# Side-chain changes in a minibinder against an ELM2 domain-containing protein

Target sequence: MPQAKVLDYLEQTKAVLARADGAPRFSEEVALSILHDLRYNAEAALAALRHCVAWMQPPPSPADAPTKPPGRAAAANSVLWLQRLREHQRRVAWSDGEKEALDAGITEYGKELASVYRAQTVLQEKSLPQLIEMYYVAGWRHQSP

Starting binder: SSLDRIMRRIEDYRRRYAEALRRAEEEGDEEKIARLKEVAGFGMLNVASGRISAEDFIRLALA

The predicted pose of the binder on its target:
Amino acid sequence: MPQAKVLDYLEQTKAVLARADGAPRFSEEVALSILHDLRYNAEAALAALRHCVAWMQPPPSPADAPTKPPGRAAAANSVLWLQRLREHQRRVAWSDGEKEALDAGITEYGKELASVYRAQTVLQEKSLPQLIEMYYVAGWRHQSP
Amino acid sequence: SSLDRIMRRIEDYRRRYAEALRRAEEEGDEEKIARLKEVAGFGMLNVASGRISAEDFIRLALA
Repeated sequence: MPQAKVLDYLEQTKAVLARADGAPRFSEEVALSILHDLRYNAEAALAALRHCVAWMQPPPSPADAPTKPPGRAAAANSVLWLQRLREHQRRVAWSDGEKEALDAGITEYGKELASVYRAQTVLQEKSLPQLIEMYYVAGWRHQSP
Repeated sequence: SSLDRIMRRIEDYRRRYAEALRRAEEEGDEEKIARLKEVAGFGMLNVASGRISAEDFIRLALA
């Protein structure tokens, strides 16, 4: 695959993710891994990403009913995007300062993670979804020293 | 069958998310509306993977 077409694919991937509220941040590593797994079919990879991102968005209208379910192969490609994006988001490092701020905020606000996020300046480099993952899914600290 | 389980989780999440957003809009609760929109993608990533139920994710996000 020509380098110019790879760069165009990466730019389109970045644009799709950047315009979608609440979508994960662009990762070149993820986008290239998907492109490789789809045997460098950039059109299929981009179509799968657009479907994946559409799943993350509310319908634009209450009357907007899906009239064509995705084929099984197309659905699998979009699920691959979901899994790789989640795996990458989990690997984003947490500094000791960020971990301390999360712990302090949970001690003060408990279940109100939006309040924790707003209250801790150090956590502003994270997103609210990353706080939810650290607290709930990763089994954040339930122990005292 | 693994794909089928993932697709069912995606469908369940989209349904519950749409209901939660509709309720927040009916209440005029702008903070909940903004929160739901902010976390929508993260919810999809984690609910589809089976790490958290759609019900639990939405309850946690709105708490």

The target was an ELM2 domain-containing protein from Prymnesiales, possibly represented here by a single domain, and the binder was a three-helix design of 63 residues. All structures and changes in binding were computed by a model that assessed predicted interfaces, and none was measured.

In the starting complex, binder helix 1 lay against target W55, V79 and L82. Helix 2 ran past target G22 and P24 and reached P129, I132 and E133. The following loop approached target R86 and R90, and helix 3 rested on I132 and Y136. Each variant was built on, and compared with, the best design up to that point, called the current lead.

## 1. G41E

G41E, in binder helix 2, produced a large predicted loss. The glycine had formed a backbone hydrogen bond with target G22, whereas the variant could not be placed on the target with confidence. Glycine lets two backbones approach closely, and a long, charged side chain probably did not fit there. The starting design remained the lead.

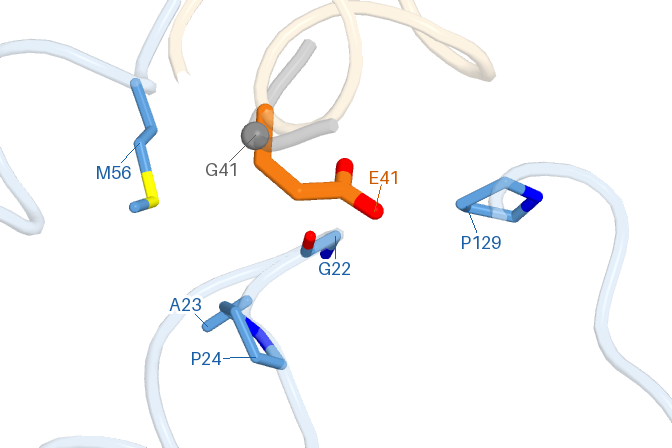
G41E near target G22, P24 and M56, with the old side chain in gray, the new one in orange and target residues in blue. Here and below, any dashes link polar atoms that lie close in one sampled model; the text follows the consensus of the predictions, so the two can differ.

## 2. I52F

I52F, in the loop after binder helix 2, left predicted affinity essentially unchanged. The isoleucine had packed against target Y136, and the larger phenylalanine also reached I132 and E133. There was evidently room for a ring, but the wider contact brought no clear benefit, and I52 was retained.

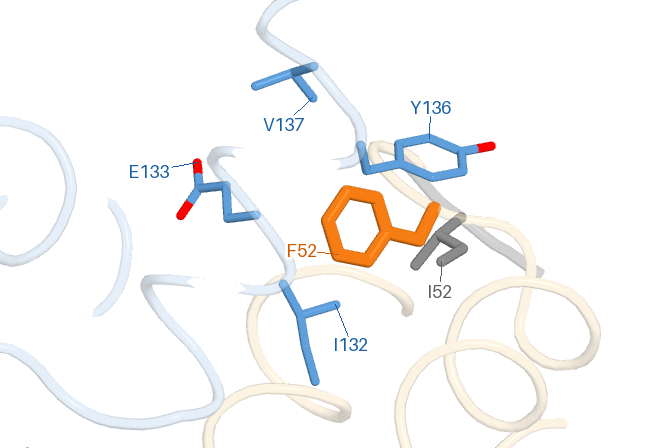
I52F beside target I132, E133 and Y136.

## 3. I10H and A63H

The combination of I10H in helix 1 and A63H at the binder's C-terminus ranked far worse and was discarded. I10 had sat against target W55 and L82, and A63 against K111. No reliable binding pose emerged for the variant. A polar imidazole is a plausible misfit on the hydrophobic W55 surface, although the two mutations could not be separated.

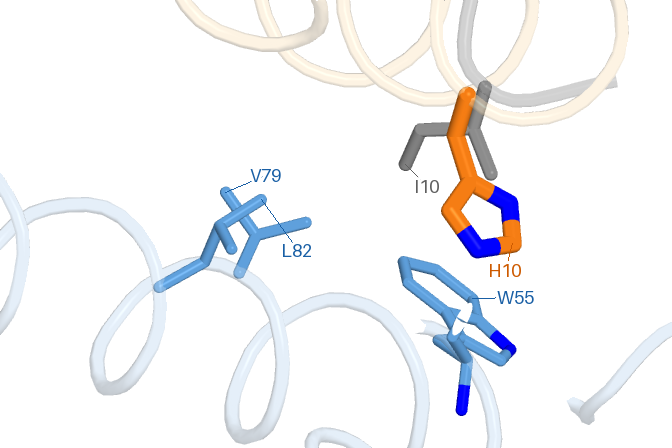
I10H among target W55, V79 and L82.

## 4. L45E and A63I

Together, L45E in helix 2 and the terminal A63I were predicted to destabilize the complex. L45 had packed against target P24, L82, L85 and R86. The glutamate kept L82 and R86 and formed a salt bridge with R90, but it lost P24 and L85 and lay near the like-charged E133. The binder's G41 hydrogen bond and the contact of I10 with target L82 also disappeared.

Since I63 still touched target K111, the likelier cause was the charge placed in a largely hydrophobic site. Neither mutation was kept.

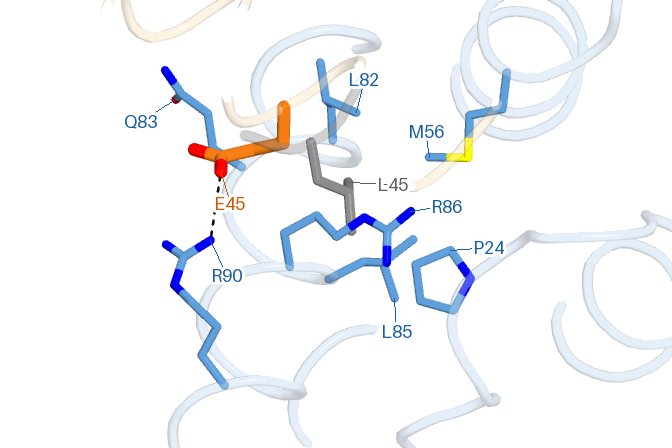
L45E with target P24, L82, L85, R86 and R90.

## 5. R51E

R51E, in the loop after binder helix 2, was predicted to stabilize the complex. The arginine had packed against target R86 and V137 while holding its positive charge close to R86 and R90. Glutamate preserved the packing and formed salt bridges with both target arginines, and binder S49 also settled against R86. Exchanging repulsion for attraction probably explained the gain, and this variant became the current lead.

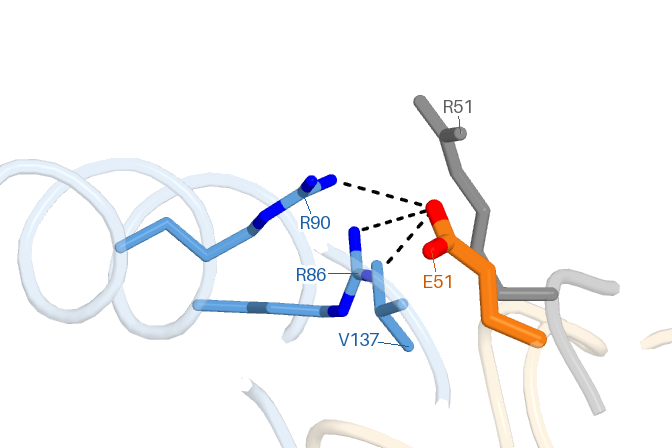
R51E facing target R86, R90 and V137.

## 6. M7E and F42V

Predicted affinity decreased with M7E in helix 1 and F42V in helix 2. M7 had lain against target W55, but the glutamate only grazed R72 and A75. At binder position 42, valine kept the phenylalanine's contact with target P129 and gave up Q89. Both changes removed hydrophobic surface, so either might have contributed, and the pair was dropped.

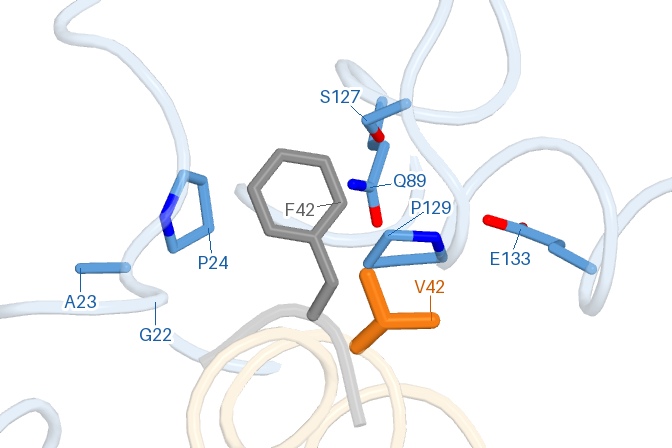
F42V near target P24, Q89, P129 and E133.

## 7. G41E with E51 present

G41E, now made on the lead carrying E51, again ranked far worse. In place of the complex with a backbone hydrogen bond between binder G41 and target G22, the model found no convincing arrangement. The improved charge pairing in the loop did not rescue the mutation, which reinforced the inference that this position had little room. Glycine stayed.

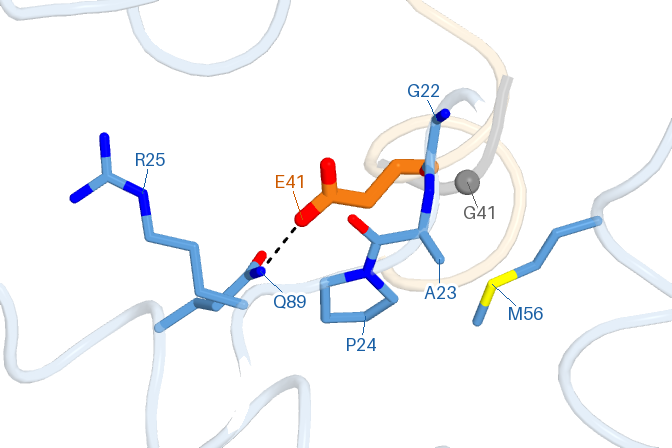
G41E beside target G22, P24, M56 and Q89.

## 8. I10H and A40M

A large predicted loss followed I10H in helix 1 combined with A40M in helix 2. I10 had packed on target W55 and L82, while A40 had only brushed G22 and M56. The variant's placement was too uncertain for new contacts to be read, and it was set aside. Suspicion fell on I10H, which was shared with variant 3, though it was never tested alone.

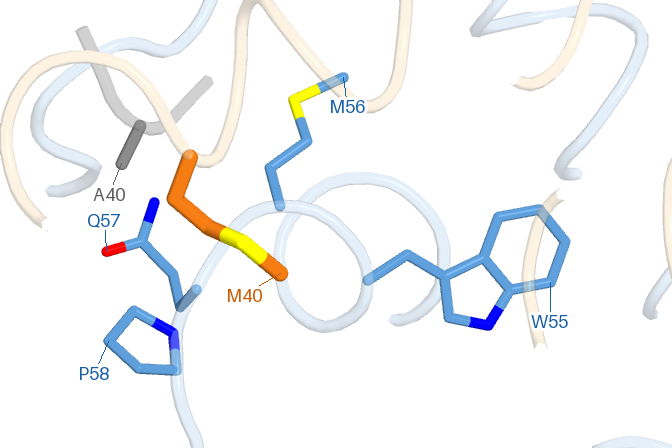
A40M near target W55, M56, Q57 and P58.

## 9. F42V and L60M

F42V in helix 2, paired with L60M in helix 3, gave a predicted gain. F42 had contacted target Q89 and P129, whereas the valine lay against P129, I132 and E133. M60 kept the leucine's contact with target Y136 but left I132. Binder E38 gained packing on I132, and R35 came against the like-charged target K111. Some contacts were lost, including the hydrogen bond between binder G41 and target G22.

The smaller valine may have let helix 2 settle differently, though neither mutation could be credited alone. Its presence here pointed toward M7E as the liability in variant 6. Both mutations entered the current lead.

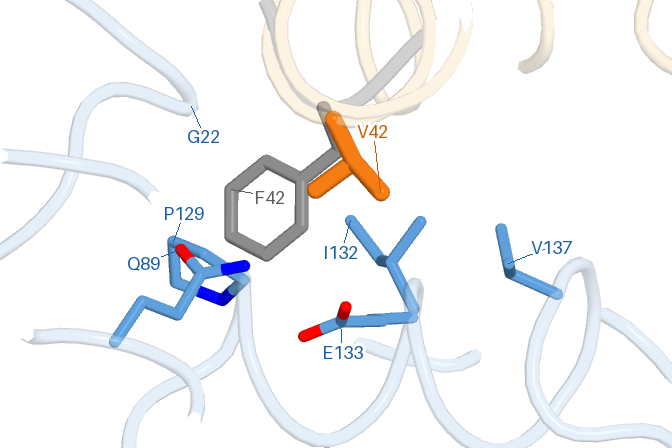
F42V near target Q89, P129, I132 and E133, with the old binder laid onto the new pose.

## 10. E38D

Shortening the helix 2 side chain through E38D made no appreciable difference to the ranking. The glutamate had packed against target I132, while the aspartate made only glancing contact with G22 and I132. That packing therefore seemed to contribute little. The lead kept E38.

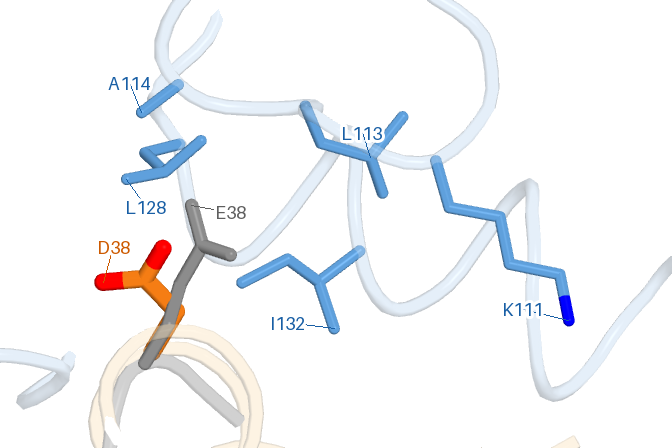
E38D near target K111, L128 and I132.

## 11. V39A and F57A

V39A in helix 2 and F57A in helix 3 together ranked worse. V39 had covered target I132 and Y136, and F57 had covered Y136 and V137. Neither alanine held a steady contact, the binder shifted, and its R35 and E38 lost their packing on the target. The two larger side chains appeared jointly to seat the binder on this hydrophobic patch, and both were retained.

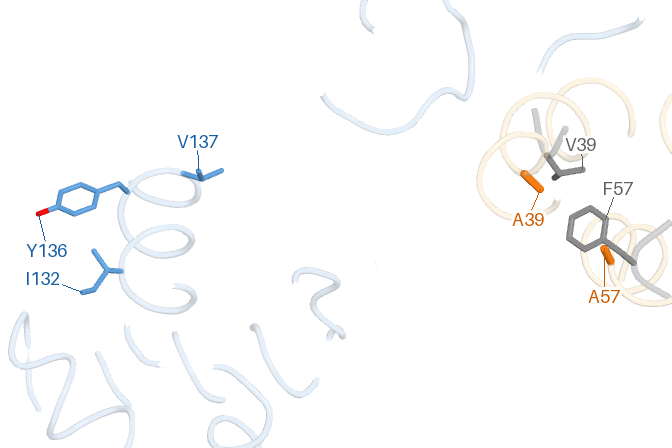
V39A and F57A opposite target I132, Y136 and V137.

## 12. E51Y and A63M

The loop mutation E51Y, with A63M at the C-terminus, lowered predicted affinity. Tyrosine packed against target R86 but gave up the glutamate's salt bridges with R86 and R90. M63 touched target E112, replacing the alanine's backbone hydrogen bond to K111. New polar contacts elsewhere, including a salt bridge between binder E31 and target R118, did not compensate. Either mutation could have been responsible, and neither was carried forward.

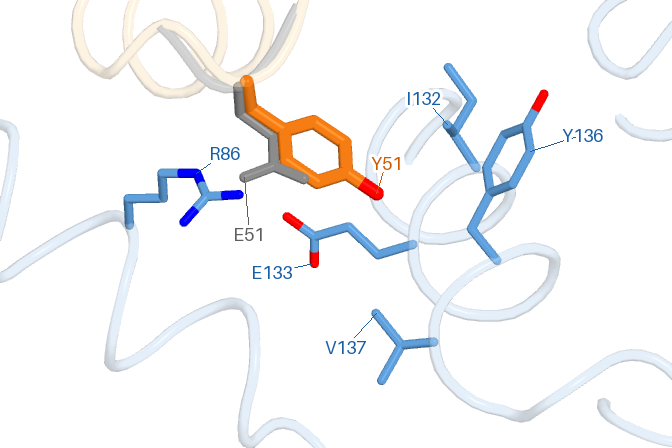
E51Y near target R86, E133 and V137, with the old binder laid onto the new pose.

## 13. L45I and M60K

With L45I in helix 2 and M60K in helix 3, the design ranked level with the current lead. Isoleucine kept the leucine's contacts with target P24, M56 and R86 but lost L82. Lysine still packed on target Y136, as its long aliphatic stem allows, and hydrogen-bonded to that residue's backbone. The backbones of binder K60 and A61 also bonded to target K111. Both changes may have been tolerated, or their effects may have cancelled, and the lead was unchanged.

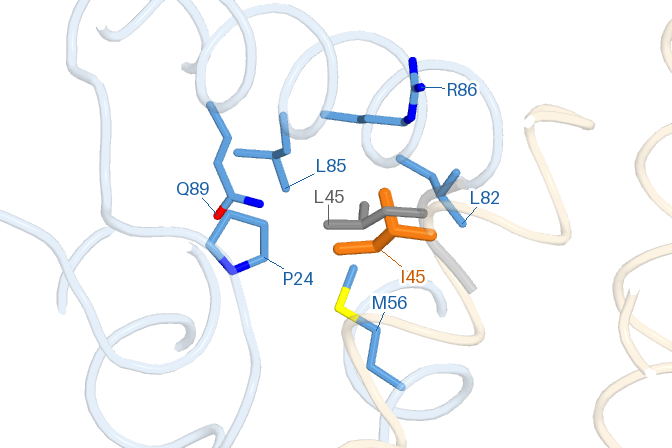
L45I among target P24, M56, L82 and R86.

## 14. I6M and N46M

I6M in helix 1 and N46M in helix 2 were predicted to destabilize the complex. M6 kept the isoleucine's contact with target V79 and added Q83. N46 had hydrogen-bonded to target R86 and packed on V137, but the methionine scarcely reached either. Binder S49 also lost its hydrogen bond and packing with R86. Disruption of this small polar network was the more likely cause, and the pair was not adopted.

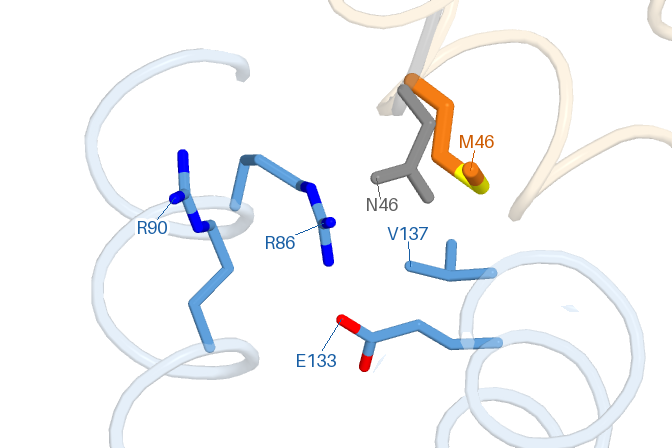
N46M near target R86, R90, E133 and V137.

## 15. A40Y and E51M

Predicted affinity increased when A40Y in helix 2 was combined with E51M in the following loop. The alanine had hardly touched target M56, whereas tyrosine spread across M56, Q57, P58 and P59. Aromatic rings pack well against prolines, which plausibly suited this stretch. M51 packed on target R86 without the glutamate's salt bridges. Elsewhere, the backbones of binder M60 and A61 bonded to target K111, while S49 lost its hydrogen bond to R86.

The tyrosine was the more obvious source of the gain, but it was not isolated. The result also suggested that removing the positive charge had been an important part of the benefit of R51E. Both mutations joined the current lead.

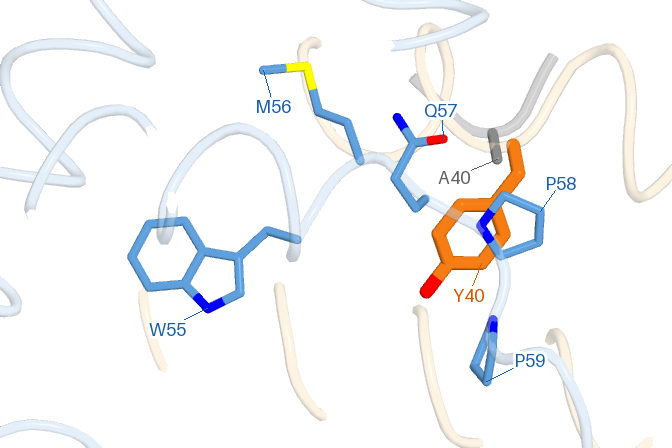
A40Y beside target M56, Q57, P58 and P59.

## 16. I6F and I10N

I6F and I10N, both in helix 1, brought a predicted loss. F6 extended the isoleucine's contact with target V79 to W55 and L82, but N10 made only faint contact with W55, on which I10 had packed. Binder L3 also lost target A76 and V79, and A48 lost L82. As with histidine, a polar residue at position 10 accompanied a poorer result, although the bulky phenylalanine may also have displaced the helix. Neither mutation was kept.

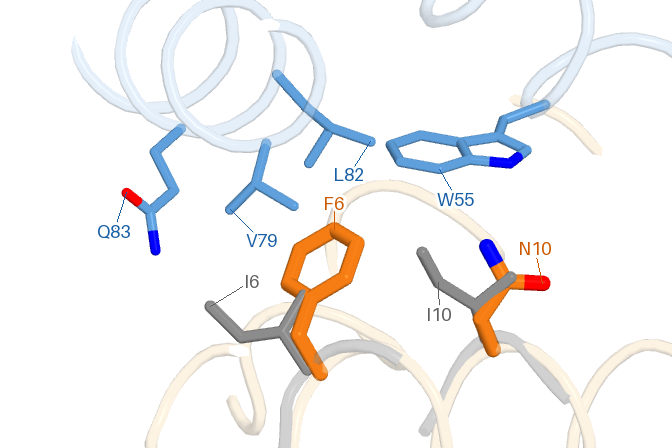
I6F and I10N near target W55, V79, L82 and Q83.

## The final design and what the target favored

The best design was variant 15, which differed from the start by A40Y, F42V, R51M and L60M. It ranked far better than the starting binder, and its interface was predicted with confidence.

Final binder: SSLDRIMRRIEDYRRRYAEALRRAEEEGDEEKIARLKEVYGVGMLNVASGMISAEDFIRMALA

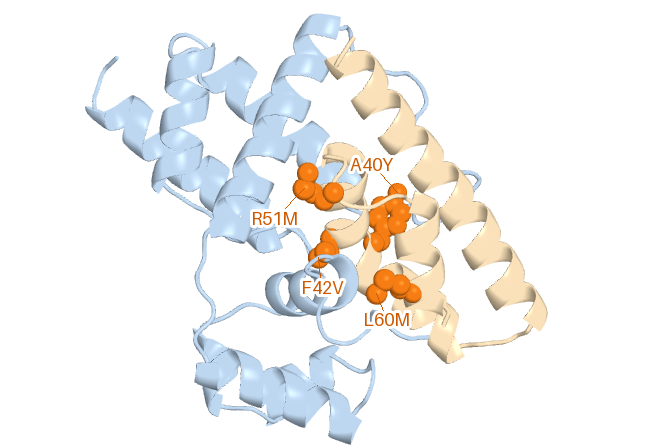
The whole final complex, with the target in pale blue, the binder in pale orange and the side chains that differ from the start as orange spheres.

The predictions favored hydrophobic side chains on the main contact surfaces: binder M7 and I10 on target W55, L45 on P24 and L82, and V39 and F57 on I132, Y136 and V137. Variants that made these positions polar, or trimmed V39 and F57 to alanine, ranked worse, although always as paired mutations. The best design also placed a tyrosine at binder position 40 against target M56 to P59, a compact valine at 42 against P129 and I132, and a methionine at 60 on Y136.

Near target R86 and R90, the predictions favored avoiding positive charge at binder position 51, where glutamate and methionine both appeared in improved designs. They also leaned toward keeping asparagine at 46. Binder positions 38 and 52 tolerated the changes tried, with no predicted benefit. The clearest single warning was against glutamate at binder position 41, where the predictions favored glycine lying close to the target backbone.